Researcher: This site on the TNase-like domain-containing protein is mostly strands, with aromatic and aliphatic side chains set among charged ones. How does a nanobody cover the greasy parts without stranding polar groups away from water?

The target sequence is: MYKYKAKLIRVIDGDTIDVMVDLGFDTWVKKRVRLAHIDAYECRTRNKAHKKKGLAAKARLEEVLKEGEEFTLTSLGVGKYGRCIGEVQLSKRYIRNDKYHGKSINEMLVKEGHAKRI

The starting nanobody is: QVQLQESGGGLVQAGGSLRLSCAASGRTSGIQPMAWFRQTPGKEREFVAAIFWPGGMLLYADSVKGRLTISRGNAKNTVSLQMNVLKPDDTAVYYCAAKVSIRGKNQGYWGQGTQVTVSS

Structure prediction before any mutation:
């Protein structure tokens, strides 16, 4: 398990994001990350109730992961499509109160009802 | 200190394949990532591919995705770059790079490079 410095490019849906990973060598590289151990509703579904929940999860991620701000990514493995299976640490700077200090965004989404633990 | 040794470069016709290898020796404890960059004369060095340990995260430049594959080599602290369907634009010096933690600081190291020439 390794920790990497990363920045958000965009949120794809409630459990998938695109990030820039700091490789070193003055180089940042794009990678798609699937949030480990959770499952959120898809944003691109014909089921309107599921789509609403998926969009809510996506919006929450966009609120807590601001573009251009650094965060810690922990890689737990590589998924089916070569995606990083990862955990994202929430930092004090991106949270208005301390209830999420030291917690992962993965845990936050489950606690707030945006995703289920798997 | 860490030494990086590239091998496998050479001349190949367009559409052909090459396999580059890079072996790290010396103080390699905690070496990661290992990566490939390339450079043509008059241009800046360009990222090609990287592999991280542990977890096996793989990174590729968009320009090479699907044609070039980075993997662990058979020997310890070795990486390979499989290069398929080569184009003249792939002609460059290919450099191996790696980071190693020494006294709590991540130090970057570069190999001497290996020439890949793709003829039309």
């Amino acid at each position: 398990m390794y920790k990497y410095k990363a920045k958000l490019i965009r949120v794809i849906d409630g459990d998938t994001i695109d990030v820039m990973v700091d490789l070193g060598f003055d180089t940042w590289v794009k990678k798609r990350v699937r949030l480990a151990h959770i499952d959120a509703y898809e944003c691109r579904t014909r089921n309107k109730a599921h789509k609403k929940k998926g969009l809510a999860a996506k919006a929450r991620l966009e609120e807590v992961l601001k573009e251009g701000e650094e965060f810690t990514l922990t890689s737990l493995g590589v998924g089916k499509y070569g995606r990083c299976i990862g955990e994202v640490q929430l930092s004090k700077r991106y949270i208005r109160n301390d209830k999420y200090h030291g917690k992962s965004i993965n845990e936050m989404l489950v606690k707030e009802g945006h995703a289920k633990r798997i | 200190q860490v030494q990086l040794q590239e091998s496998g470069g050479g001349l190949v016709q367009a559409g052909g394949s090459l396999r580059l290898s890079c072996a790290a020796s010396g103080r390699t404890s905690g070496i990661q990532p290992m990566a490939w960059f390339r450079q043509t004369p008059g241009k800046e060095r360009e990222f090609v591919a990287a592999i991280f340990w542990p977890g096996g995260m793989l990174l590729y430049a968009d320009s090479v995705k699907g044609r070039l594959t980075i993997s662990r080599g058979n020997a310890k602290n070795t990486v390979s770059l499989q290069m398929n369907v080569l184009k003249p634009d792939d002609t460059a010096v290919y450099y191996c790079a790696a980071k190693v933690s020494i006294r709590g600081k991540n130090q970057g190291y570069w190999g001497q490079g290996t020439q890949v020439t793709v003829s039309s």

Modeller: Every structure and outcome here is a computed prediction, and none is an experimental measurement. Numbering runs sequentially along each chain, with no antibody scheme. Initially, the binder's CDR1 meets target Tyr2 and Leu23, its CDR2 reaches target Met1, Tyr4 and Lys31 among others, and its framework and CDR3 cover target Phe25.

Researcher: What happens if we change the binder's Gln32 to Met, Phe52 to Ile and Met57 to Glu?

Modeller: Predicted affinity decreases sharply. Gln32 originally rests on target Tyr2, Phe52 on target Tyr4 and Leu23, and Met57 on target Tyr4, Lys31 and Cys84. The variant cannot be placed reliably. Burying a carboxylate where methionine sat may be costly, but the three effects are inseparable.

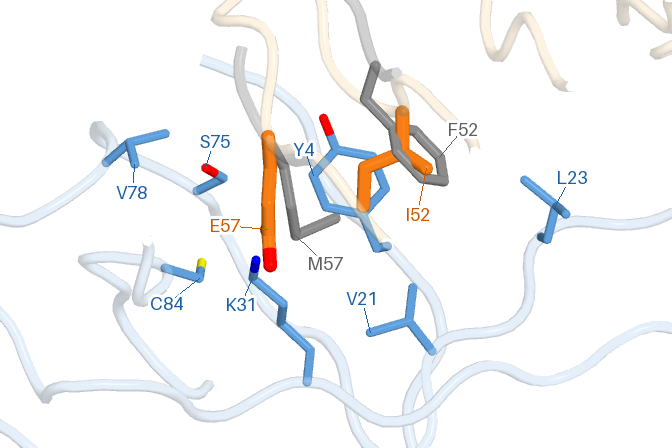
Met57 to Glu and Phe52 to Ile are overlaid on the earlier pose, with old side chains gray, new ones orange and target residues, including Tyr4, Leu23 and Lys31, blue. Dashes in these pictures mark polar contacts in a single prediction; the text follows the consensus of the predictions, so the two can differ.

Researcher: What about Gln32 to Ala with Leu58 to Thr?

Modeller: This pair is predicted to destabilize the complex greatly. Alanine offers target Tyr2 less surface than glutamine. Leu58 hydrogen-bonds to target Lys31 through backbone, which threonine could also do, and without a trustworthy pose the cause remains unclear.

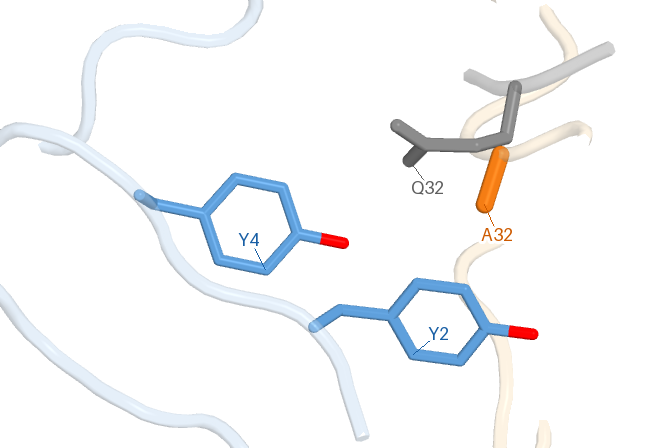
Gln32 to Ala appears beside target Tyr2 and Tyr4.

Researcher: And Gln32 to Val with Pro33 to Ile, both in CDR1?

Modeller: Predicted affinity is essentially unchanged, so the starting sequence remains the working design. Val32 still meets target Tyr2, and Ile33 takes over proline's contact with target Leu23. Elsewhere, Phe52 gains target Val21 while Phe37 loses target Leu23, apparently an even exchange.

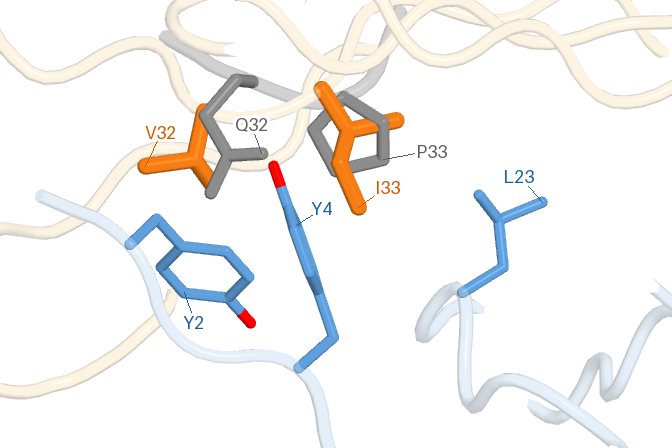
Pro33 to Ile and Gln32 to Val are shown with target Tyr2, Tyr4 and Leu23.

Researcher: Suppose Gln32 to Val comes with Pro54 to Arg and Gly108 to Tyr.

Modeller: Predicted affinity increases, and this becomes the working design. In CDR3, Gly108 only grazes target Phe25, whereas Tyr108 lies against target Gly24 and Phe25. Arg54 keeps proline's contact with target Tyr2 but not Met1, and Val32 has no consistent partner here. The added aromatic surface is a plausible cause, though it is not isolated.

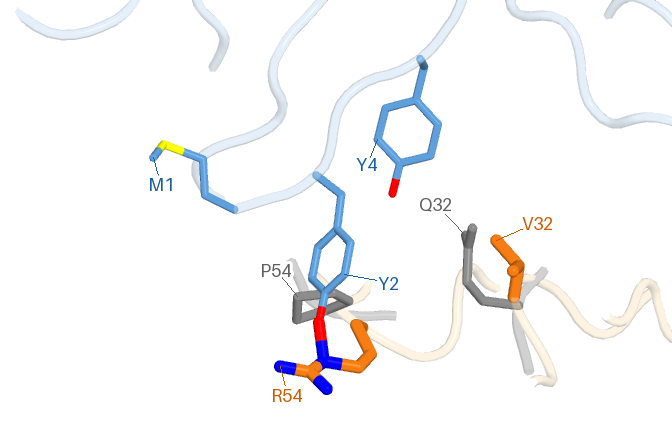
Pro54 to Arg and Gln32 to Val appear near target Met1, Tyr2 and Tyr4.

Researcher: What do Gly55 to Asp and Lys99 to Arg do?

Modeller: They are predicted to stabilize the complex, and both carry forward. Gly55 in CDR2 hardly reaches target Val78, but Asp55 nestles among target Met1, Tyr2, Tyr4 and Ser75, hydrogen-bonding to the last two. In CDR3, Arg99 retains lysine's contact with target Phe25 and adds hydrogen bonds to target Tyr2 and the Leu23 backbone. Carboxylates suit hydroxyl donors, and arginine can donate in several directions, so either substitution could contribute.

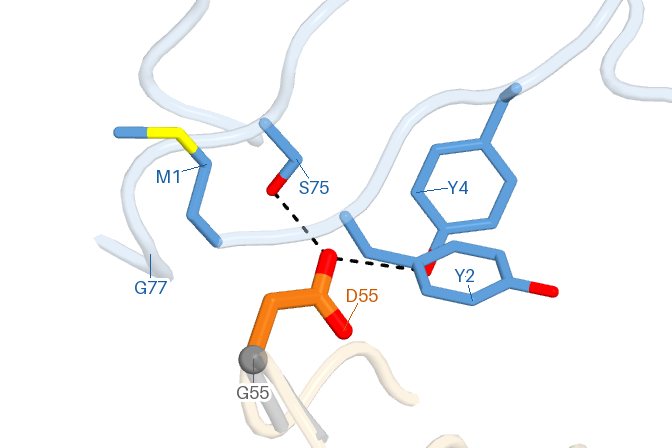
Gly55 to Asp is drawn with target Met1, Tyr2, Tyr4 and Ser75.

Researcher: How about Val32 to Leu, Phe52 to Tyr and Ala97 to Pro?

Modeller: Predicted affinity decreases. Val32 touches target Tyr2 in the working design, but Leu32 finds no lasting contact. Tyr52 keeps target Tyr2, Tyr4 and Leu23, and Pro97 keeps target Phe25, although Pro33 loses it. Proline might strain the base of CDR3.

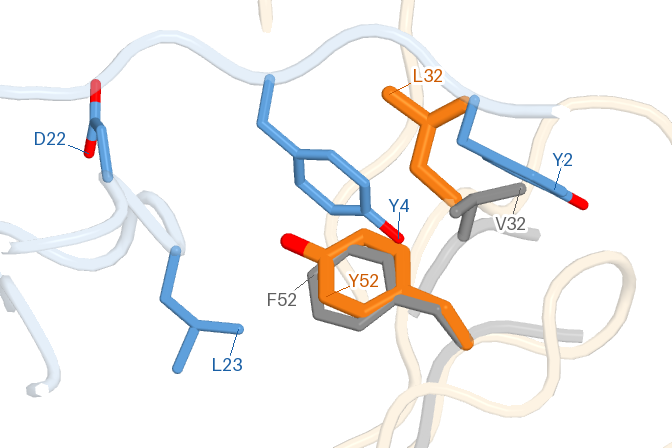
Phe52 to Tyr and Val32 to Leu appear with target Tyr2, Tyr4 and Leu23.

Researcher: And Phe52 to Val with Asp55 to Trp?

Modeller: A large destabilization is predicted, with no dependable pose. Valine shortens the side chain facing target Tyr2, Tyr4 and Leu23. Tryptophan cannot reproduce aspartate's hydrogen bonds to target Tyr4 and Ser75, and may be too bulky there.

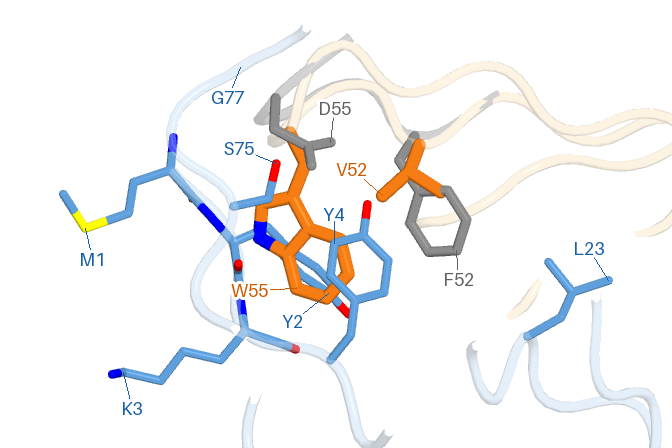
Asp55 to Trp and Phe52 to Val are overlaid on the earlier pose near target Tyr2, Tyr4, Leu23 and Ser75.

Researcher: What follows from Ala50 to Trp, Met57 to Val and Arg99 to Met?

Modeller: Modelled affinity decreases steeply, and the binder's placement becomes uncertain. Tryptophan may crowd target Leu23, which alanine already reaches. Valine has less reach toward target Tyr4 and Cys84, while Met99 lacks arginine's hydrogen-bond donors.

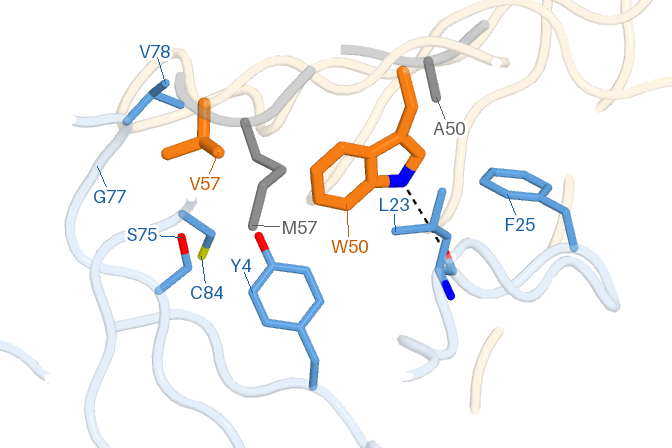
Met57 to Val and Ala50 to Trp are shown with target Tyr4, Leu23, Phe25 and Cys84.

Researcher: Consider Pro33 to Leu and Ala98 to Tyr.

Modeller: Together they are predicted to destabilize the complex. Position 33 shifts from target Phe25 to Leu23, and Tyr98, like alanine, only brushes target Phe25. Arg99 loses its hydrogen bond to target Tyr2, and Ala50 loses target Leu23, suggesting that the added bulk disturbs neighbors.

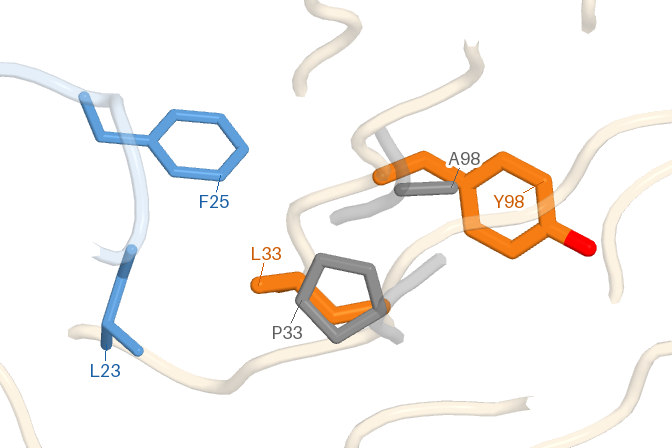
Pro33 to Leu and Ala98 to Tyr appear beside target Leu23 and Phe25.

Researcher: What of Met57 to Glu, Leu58 to Arg and Tyr108 to Phe?

Modeller: Expected affinity decreases greatly, and no reliable pose emerges. Two charges enter the CDR2 stretch lying against target Tyr4, Lys31 and Cys84, while the ring over target Phe25 loses its hydroxyl. Stripping water from glutamate is again a possible cost.

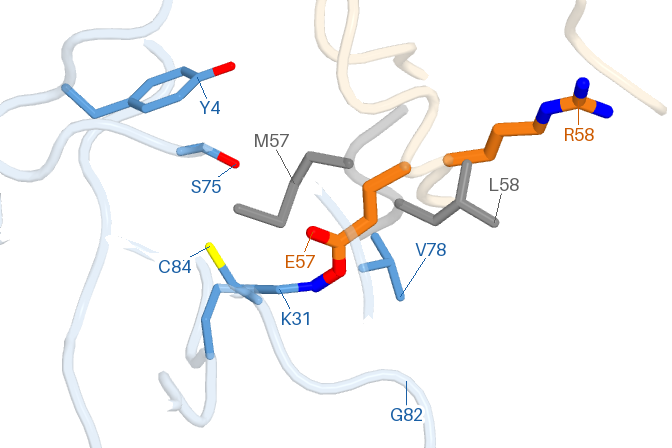
Met57 to Glu and Leu58 to Arg are drawn with target Tyr4, Lys31, Val78 and Cys84.

Researcher: And Phe52 to Gly, Arg103 to Gly and Tyr108 to Ala?

Modeller: Predicted affinity decreases. Gly52 gives up target Tyr2 and Leu23 and scarcely meets Tyr4, while Ala108 keeps target Phe25 but loses Gly24. Position 103 has no regular partner either way. New hydrogen bonds to target Tyr2 apparently fail to offset the losses, which include binder Asp62's salt bridge to target Lys30.

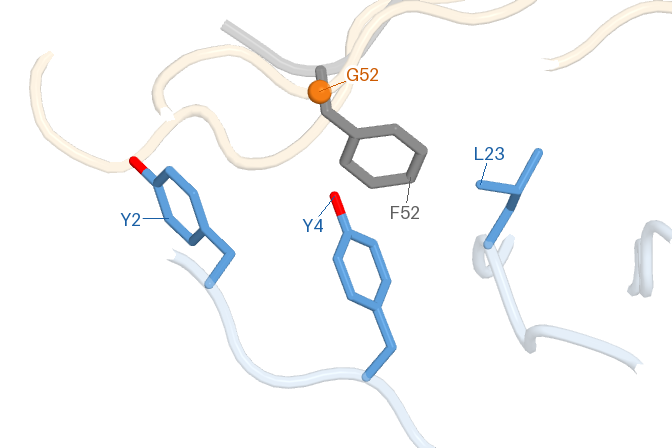
Phe52 to Gly is shown with target Tyr2, Tyr4 and Leu23.

Researcher: What if Phe52 to Gly accompanies Arg54 to Pro and Tyr108 to Asn?

Modeller: That combination is predicted to destabilize the complex severely. Pro54 still meets target Tyr2, but the Phe52 ring's packing disappears and Asn108 loses target Gly24. Asp55 also stops nestling against target Tyr2 and Tyr4, so CDR2 may sit less snugly.

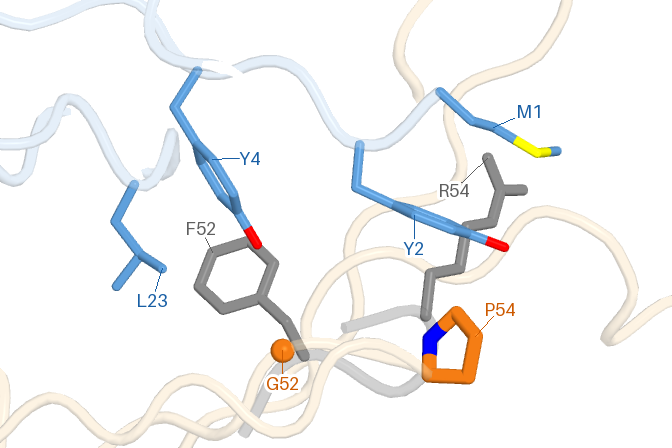
Phe52 to Gly and Arg54 to Pro appear with target Met1, Tyr2, Tyr4 and Leu23.

Researcher: And Gly30 to Ser, Pro33 to Ile and Phe52 to Gly?

Modeller: Predicted affinity increases, and all three enter the working design. Position 33 trades target Phe25 for Leu23, and Arg99 settles against that leucine while losing its hydrogen bond to target Tyr2. Gly52 only skims target Tyr4, and binder position 30 still has no steady contact. Since Ile33 and Gly52 each occur in earlier variants without a gain, perhaps isoleucine benefits from room the ring vacates, though Ser30 could also matter.

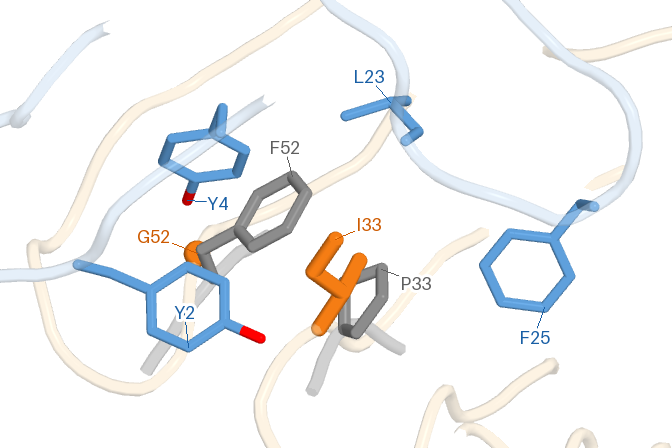
Pro33 to Ile and Phe52 to Gly are drawn with target Tyr2, Tyr4, Leu23 and Phe25.

Researcher: How do Gly52 to Arg, Arg54 to Tyr and Leu59 to Ala fare?

Modeller: Computed affinity decreases sharply. Leu59 spans target Val21, Leu23, Val29 and Lys31, of which alanine retains only Val29. Tyr54 lets go of target Tyr2. Arg52 hydrogen-bonds to target Tyr4 while Asp55 loses that bond, so the variant seems to swap one polar contact for another while shedding hydrophobic coverage.

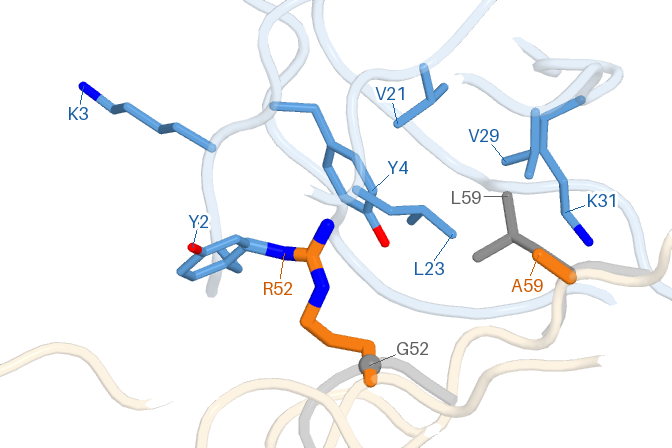
Leu59 to Ala and Gly52 to Arg appear with target Tyr4, Val21, Leu23 and Val29.

Researcher: What about Asp55 to Asn with Leu59 to Arg?

Modeller: Strong destabilization is predicted, leaving the pose unresolved. Asparagine removes the charge facing target Tyr4 and Ser75, while arginine brings one toward target Val21, Leu23 and Val29. Either could be a mismatch.

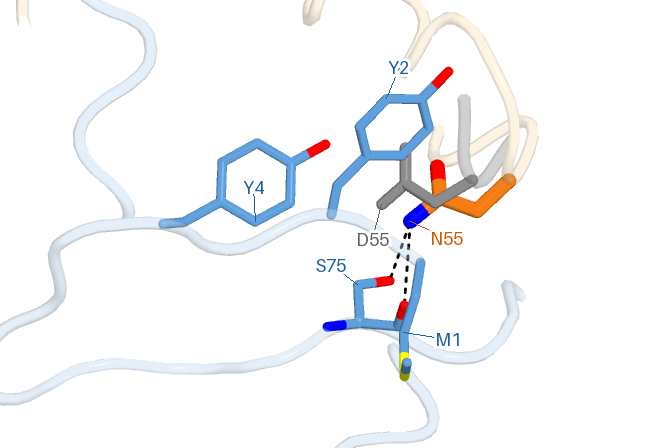
Asp55 to Asn is shown with target Met1, Tyr2, Tyr4 and Ser75.

Researcher: Take Val32 to Pro, Arg54 to Glu and Leu59 to Gly.

Modeller: There is a large decrease in predicted affinity. Pro32 preserves contact with target Tyr2, but Glu54 loses it. Gly59 merely grazes target Leu23 and Val29, and the binder's Phe47 loses both, suggesting that leucine helps seat the framework too.

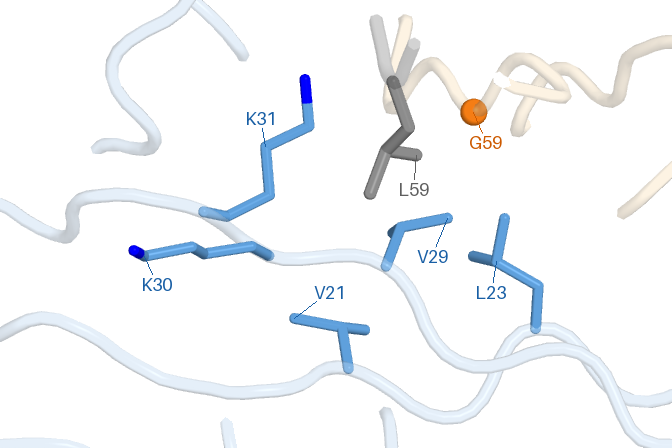
Leu59 to Gly appears with target Val21, Leu23, Val29 and Lys31.

Researcher: And Ile33 to Arg, Ala97 to Pro and Tyr108 to Pro?

Modeller: These are predicted to destabilize the complex greatly. The contacts explain little: Arg33 keeps target Leu23, bonds to its backbone and adds target Tyr4, while both prolines meet target Phe25. Position 108 does lose target Gly24. A buried charge or a strained CDR3 could be responsible.

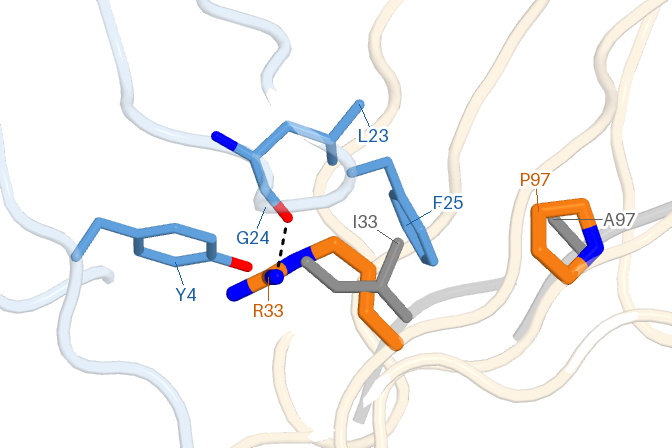
Ile33 to Arg and Ala97 to Pro are drawn with target Tyr4, Leu23, Gly24 and Phe25.

Researcher: What happens with Gly56 to Ser and Leu58 to Phe?

Modeller: Predicted affinity holds about level, and neither is carried forward. Serine, like glycine, only brushes target Val78. Phe58 preserves the backbone hydrogen bond to target Lys31 and reaches target Val78 and Gly82, without evident benefit.

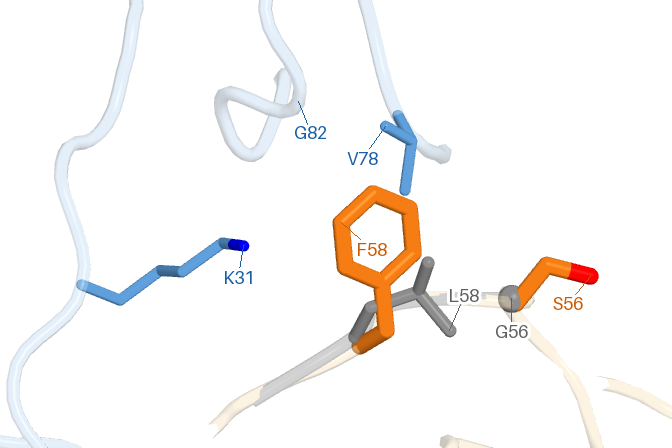
Leu58 to Phe and Gly56 to Ser appear beside target Lys31, Val78 and Gly82.

Researcher: And Ile33 to Gln, Ala35 to Phe and Asp55 to Asn?

Modeller: Modelled affinity decreases steeply. Gln33 leaves target Leu23 for Tyr2 and a hydrogen bond to Tyr4, and Phe35 leans on target Phe25, which alanine hardly reaches. However, Asn55 lacks both of aspartate's hydrogen bonds, Met57 loses target Tyr4 and Lys31, and Leu58 loses its backbone bond. CDR2 appears to pull away.

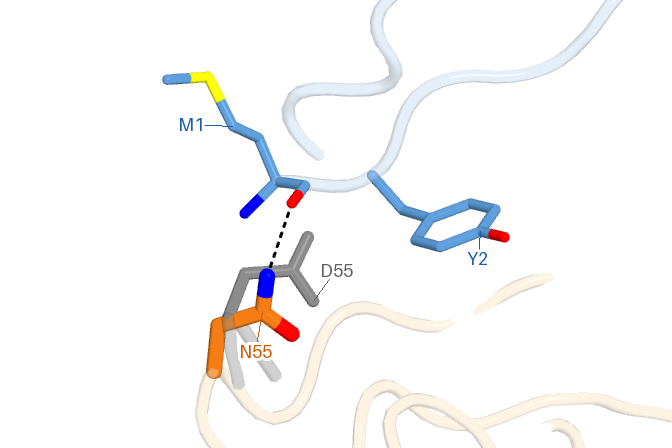
Asp55 to Asn is shown near target Met1 and Tyr2, with the old binder overlaid on the new pose.

Researcher: Which design comes out best overall?

Modeller: The one carrying Ser30, Val32, Ile33, Gly52, Arg54, Asp55, Arg99 and Tyr108. Its predicted affinity is far above the starting design's, and its interface is modelled confidently.

Its sequence is: QVQLQESGGGLVQAGGSLRLSCAASGRTSSIVIMAWFRQTPGKEREFVAAIGWRDGMLLYADSVKGRLTISRGNAKNTVSLQMNVLKPDDTAVYYCAARVSIRGKNQYYWGQGTQVTVSS

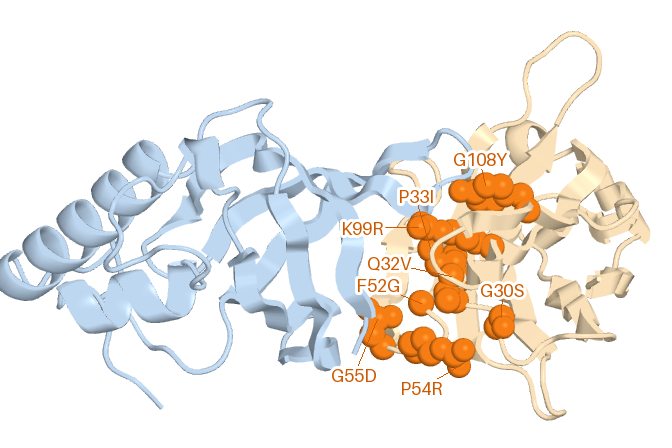
The whole final complex shows the target in pale blue and the binder in pale orange, with side chains that differ from the start as orange spheres.

Researcher: So what does this target want from a binder?

Modeller: The predictions favor broad hydrophobic coverage with a few well-placed polar groups. Binder Phe37, Ala97, Tyr108 and Trp110 surround target Phe25, while Ile33, Phe47 and Leu59 cover target Leu23, the last two also meeting target Val29. Val32 and Arg54 rest on target Tyr2, and the flexible, uncharged Met57 reaches target Tyr4, Lys31 and Cys84.

For hydrogen bonds, they favor aspartate at binder position 55 facing target Tyr4 and Ser75, arginine at 99 facing the target Leu23 backbone, and a backbone link from 58 to target Lys31. Glycine at 52 is favored only in the variant with Ile33 and Ser30.

They disfavor variants that shrink or charge Met57 or Leu59, replace Asp55 or Tyr108, enlarge Ala50, or put proline at 97. Because these substitutions always come in combinations, each individual preference remains an inference.